A phenylalanine set in a loop stands out on this patch of NIF3, the NGG1p interacting factor from Cellvibrionales, where much of the surface is serine, glutamate and histidine. Facing it is a 67-residue minibinder, followed here through a ranked series of variants. All structures and binding effects are model predictions, and experiments might show something different.

The target sequence: MNLDPDTLKLVVFVPESHKESVKSSAFAAGAGQQDEYEQCCWETKGRGQFLPSPETNPFCGSKNNLNHVIEYRIEMLCPIATVKRVAQAIINAHPYESVPFEFLPLYKT

The starting binder: SRAVKNGQFQLHNEFHALPEDDIAGQEAVIRRLTAYYEAYKGGLNEHDHEAYEDALAKFERHRRLYQ

The binder meets the target with two helices. Helix 1 begins against the target loop holding Pro95, Tyr96 and Glu97, and runs on to the target's Glu16 and Ser17. Helix 3 hydrogen bonds to the target's His18 and Ser21 and forms a salt bridge with its Glu16. Each step makes one change to the baseline, meaning the best design so far.

Problem: What happens when K5R swaps lysine for arginine in helix 1?

Solution: The variant is a poorer predicted binder. The binder's Lys5 hydrogen bonds to the backbone of the target's Ile91, Asn92, His94 and Pro95, while arginine leaves no reliable bound structure. Its broader tip may not suit this particular arrangement of backbone groups.

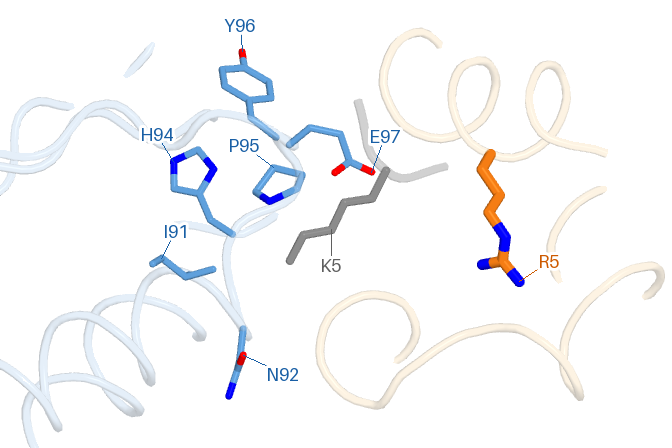
K5R beside target Ile91, Asn92 and His94 to Glu97, with the old side chain gray, the new one orange and target residues blue. Here and below, any dashes link polar atoms that lie close in one sampled model; the text follows the consensus of the predictions, so the two can differ.

Problem: How does R2Y, an aromatic ring at the start of helix 1, fare?

Solution: It makes a poorer predicted binder. The binder's Arg2 forms a salt bridge with target Glu71 and leans on target Tyr96. With tyrosine the binder's placement is uncertain, plausibly because a neutral ring cannot supply the charge pairing.

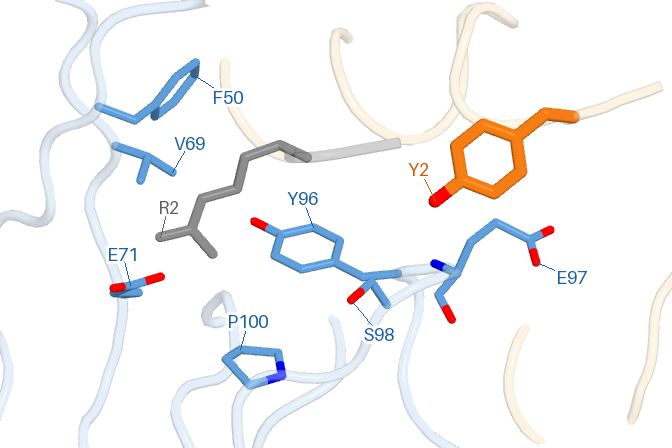
R2Y near target Glu71, Tyr96 and Glu97.

Problem: What does H12L do in the middle of helix 1?

Solution: The result is a poorer predicted binder. The binder's His12 rests against target Ser17, and the leucine version cannot be placed with confidence. That contact alone does not explain the loss.

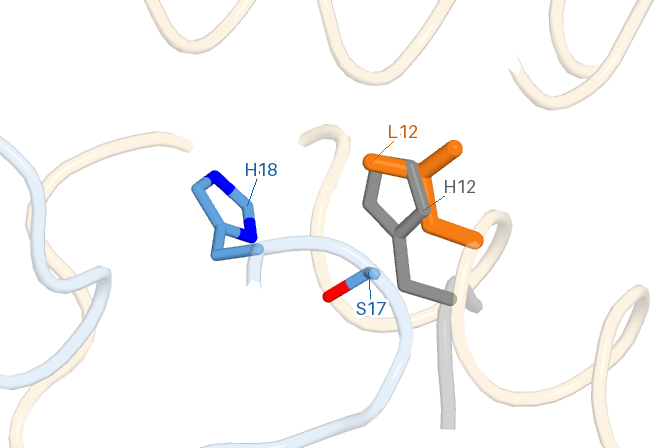
H12L beside target Ser17 and His18.

Problem: What if D54R reverses a charge on helix 3?

Solution: A poorer predicted binder results. The binder's Asp54 only grazes target Glu20. Arginine looks like a natural partner for that glutamate, yet no dependable complex emerges, so an opposite charge is apparently not enough.

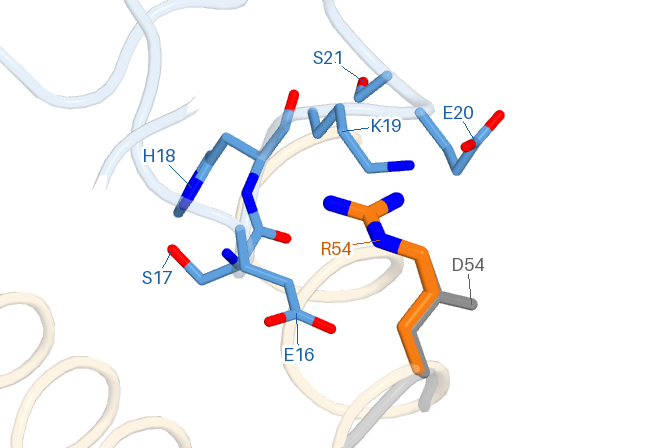
D54R alongside the target stretch from Glu16 to Ser21.

Problem: How does the shorter, neutral side chain of K58N serve farther along helix 3?

Solution: This design is a poorer predicted binder. The binder's Lys58 makes the salt bridge to target Glu16. Asparagine has neither the charge nor the reach, which may be why the model cannot settle on a binding mode.

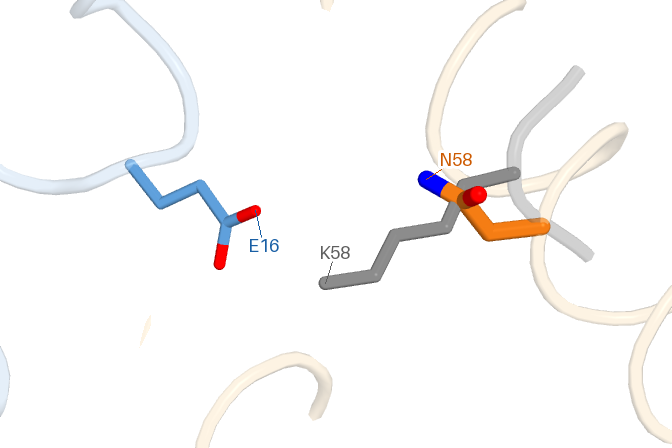
K58N opposite target Glu16.

Problem: And H12Q, which trades the helix 1 histidine for another polar residue?

Solution: It too is a poorer predicted binder. The binder's His12 lies against target Ser17, whereas glutamine leaves the complex ill defined. Being able to hydrogen bond seems insufficient to replace the ring.

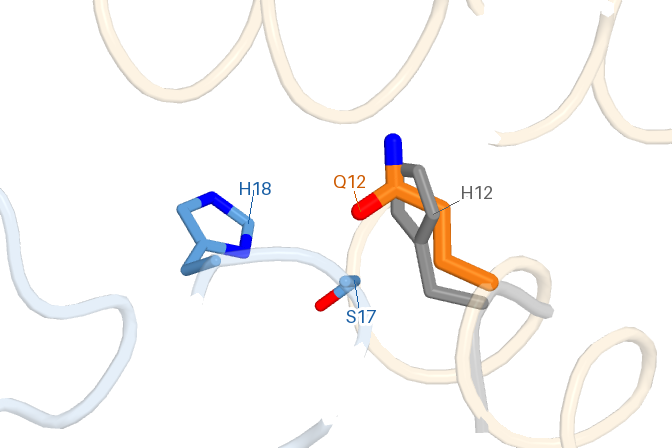
H12Q next to target Ser17 and His18.

Problem: What comes of D54L, a hydrophobic side chain on helix 3?

Solution: The variant is a better predicted binder and becomes the baseline. Where aspartate hardly reaches target Glu20, leucine sits against it. The change probably removes a repulsion between two acids while covering the glutamate's carbon stem. Given the arginine result, compact nonpolar contact seems to count for more here than charge pairing.

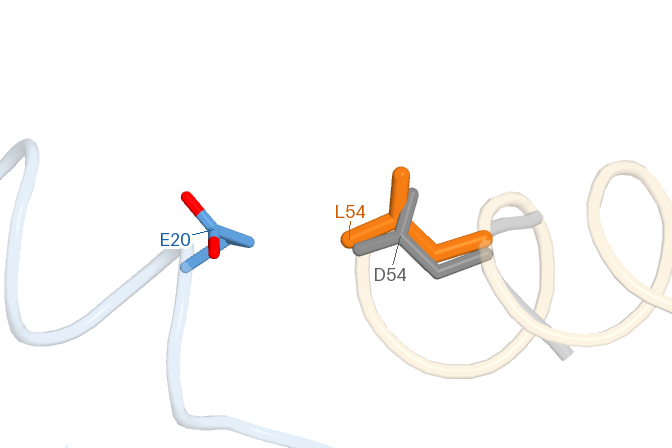
D54L beside target Glu20.

Problem: With the binder's Leu54 in place, what does H16K do on helix 1?

Solution: It gives a far poorer predicted binder. The binder's His16 nestles against target Glu16 and Ser17, and lysine yields no trustworthy structure. The flat ring may fit this loop in a way a flexible chain cannot, despite the acid nearby.

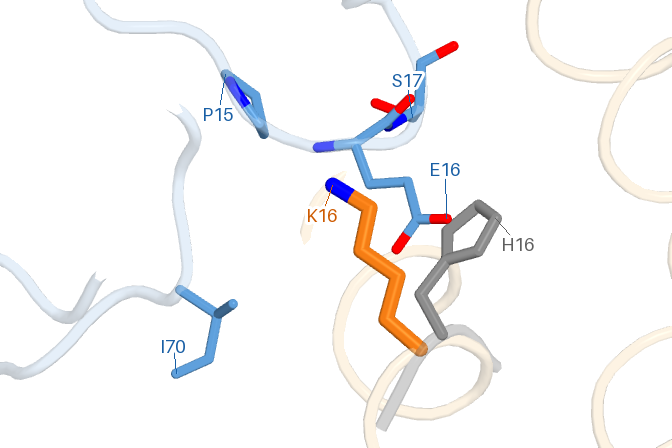
H16K near target Pro15, Glu16 and Ser17.

Problem: How does the interface respond to V4W, a large side chain early in helix 1?

Solution: The design is a much poorer predicted binder. The binder's Val4, which touches target Tyr96 in the starting design, lies against target Phe59 in this baseline. Tryptophan leaves the docking unresolved, perhaps because it is too bulky for the space.

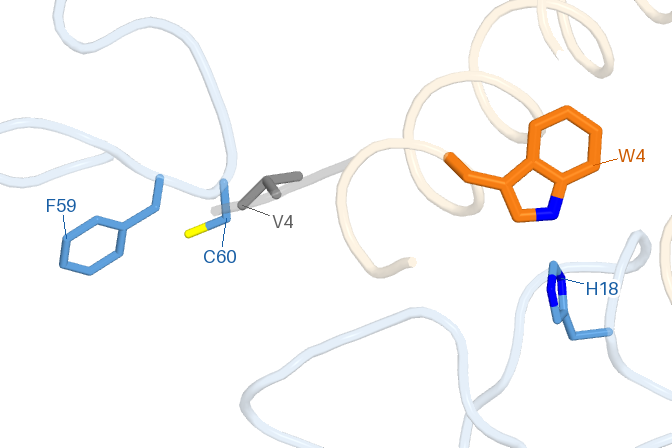
V4W with target His18, Phe59 and Cys60.

Problem: What is the effect of E50S, which shortens a polar side chain on helix 3?

Solution: A far poorer predicted binder comes out. The binder's Glu50 both hydrogen bonds to target Ser21 and presses against it. Serine is probably too short to do the same, and no clear bound arrangement is found.

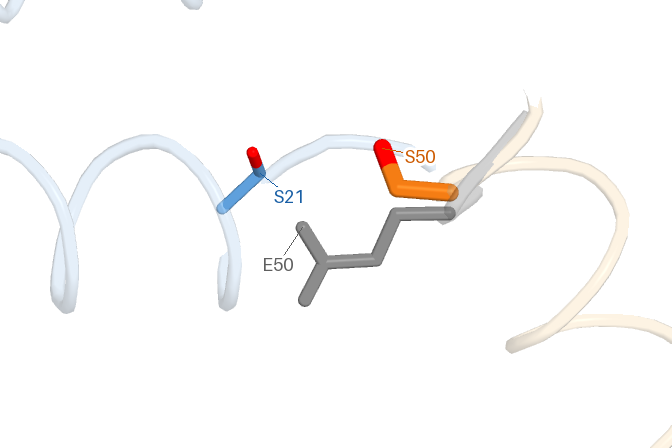
E50S opposite target Ser21.

Problem: What if K5G removes a helix 1 side chain altogether?

Solution: That makes a far poorer predicted binder, with no convincing fit to the target. In this baseline the binder's Lys5 only brushes target Pro95, so lost contacts explain little. Glycine's flexibility may loosen the helix.

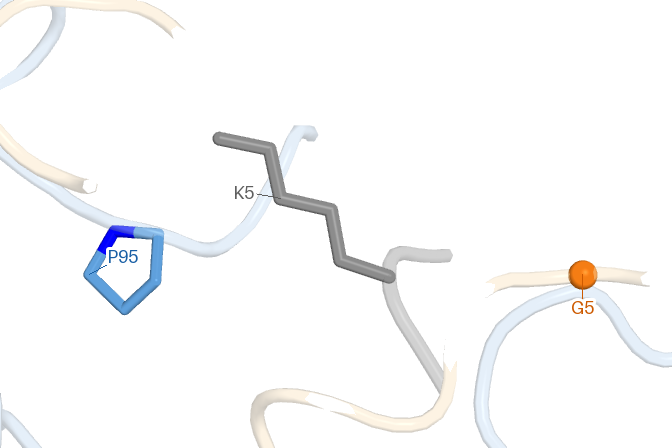
K5G near target Pro95.

Problem: How does E50Q, keeping the length but dropping the charge, compare?

Solution: It is a much poorer predicted binder. Glutamine could in principle keep the hydrogen bond and close contact with target Ser21, but the modelled complex becomes unreliable. This suggests that the carboxylate itself matters.

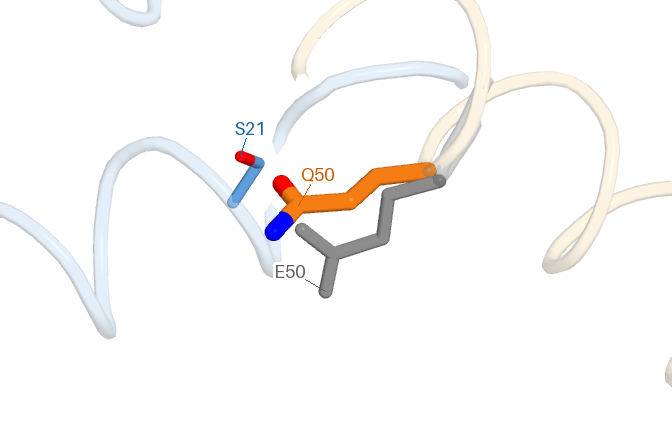
E50Q beside target Ser21.

Problem: What does H12L do when the binder already carries Leu54?

Solution: This time it is a better predicted binder, and the change joins the baseline. Leucine rests on target Ser17 just as histidine does, so the contacts do not explain the reversal. Possibly the change on helix 3 seats the binder in a way that suits a nonpolar side chain here.

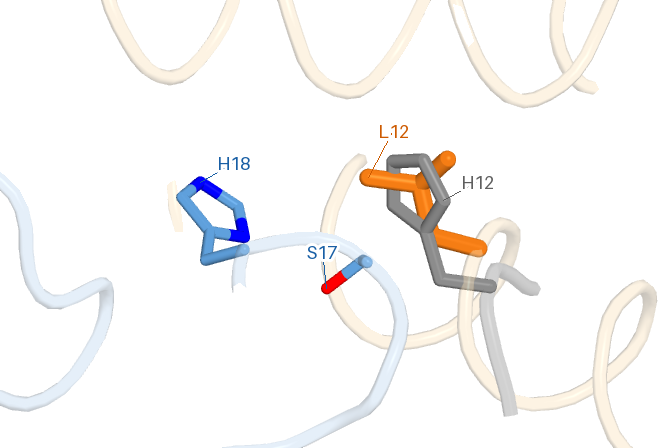
H12L against target Ser17 and His18.

Problem: What follows when Q10A trims a glutamine on helix 1?

Solution: The variant is a far poorer predicted binder. Neither the binder's Gln10 nor the alanine keeps a consistent contact with the target, so the cause is unclear and may be indirect.

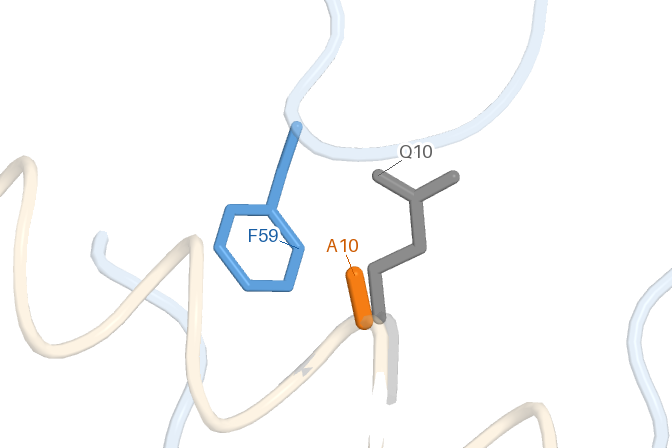
Q10A with target Phe59.

Problem: How does K5R fare in a binder with Leu12 and Leu54?

Solution: Here it gives a better predicted binder and is kept. The binder's Lys5 lies against target Pro95, while arginine only skims target His18, His94 and Pro95. The gain may come from the binder's Arg2, which picks up a hydrogen bond to the backbone of target Pro95 and a contact with target Glu97. Lysine also lacks its original hydrogen bonds in this baseline, so replacing it may cost less.

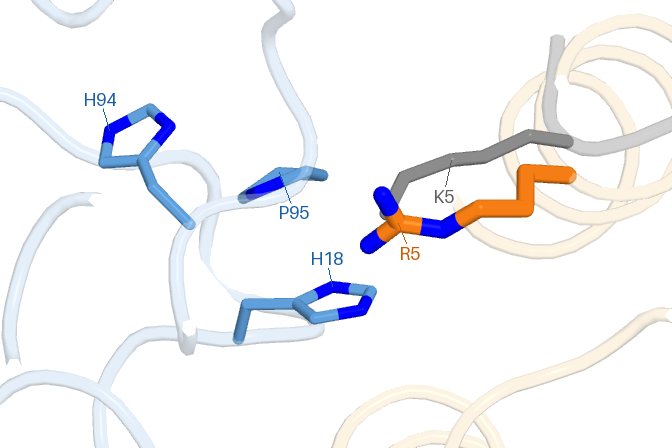
K5R near target His18, His94 and Pro95.

Problem: What about E50D, which keeps the charge on a shorter side chain?

Solution: It is a far poorer predicted binder, and the binder's Glu50 stays. Glutamate reaches target Ser21 for a hydrogen bond, while aspartate leaves the binder without a secure position. Together with serine and glutamine, this implies that both length and charge are needed.

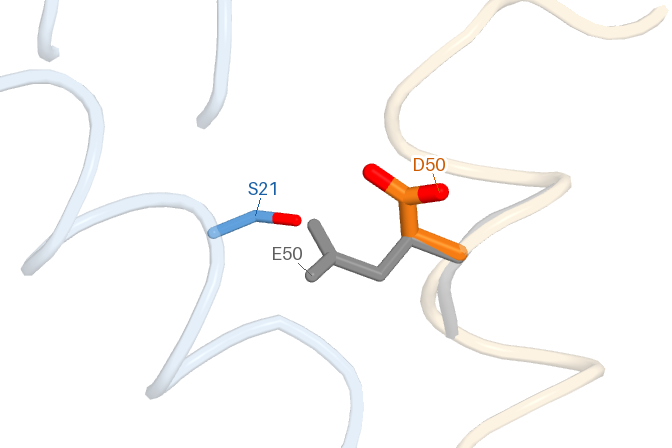
E50D facing target Ser21.

The best design overall carries D54L, H12L and K5R. It is a far better predicted binder than the start, and its interface is modelled with confidence.

Its sequence: SRAVRNGQFQLLNEFHALPEDDIAGQEAVIRRLTAYYEAYKGGLNEHDHEAYELALAKFERHRRLYQ

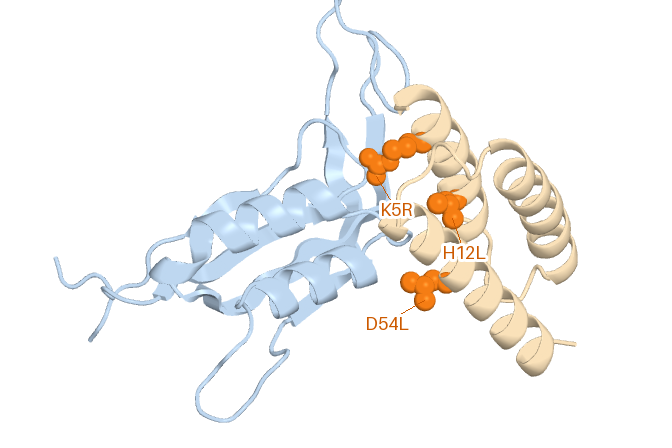
The final complex, with the target pale blue, the binder pale orange and the K5R, H12L and D54L side chains as orange spheres.

So what does this target want? On the binder's helix 3, the predictions favor a full-length glutamate at position 50 for target Ser21, a leucine at 54 against target Glu20, and a long positive side chain at 58 for target Glu16. The binder's His47, Asp48 and Ala51, never varied here, complete that face by meeting target Ser17, His18, Ser21 and Ala93.

On helix 1, they favor arginine at position 2 beside target Pro95 and Glu97, and histidine at 16 over target Glu16 and Ser17. The binder's Asn6 and Phe9, also unvaried, cover the loop phenylalanine, target Phe59. Leucine at 12 and arginine at 5 depend on context: each hurts the starting design, but the first helps once the binder has Leu54, and the second once it has both leucines.

The predictions argue against tryptophan at binder position 4, glycine at 5, alanine at 10, and a shorter or neutral side chain at 50. They also discourage adding a positive charge at 16 or 54 merely because a target glutamate lies close by.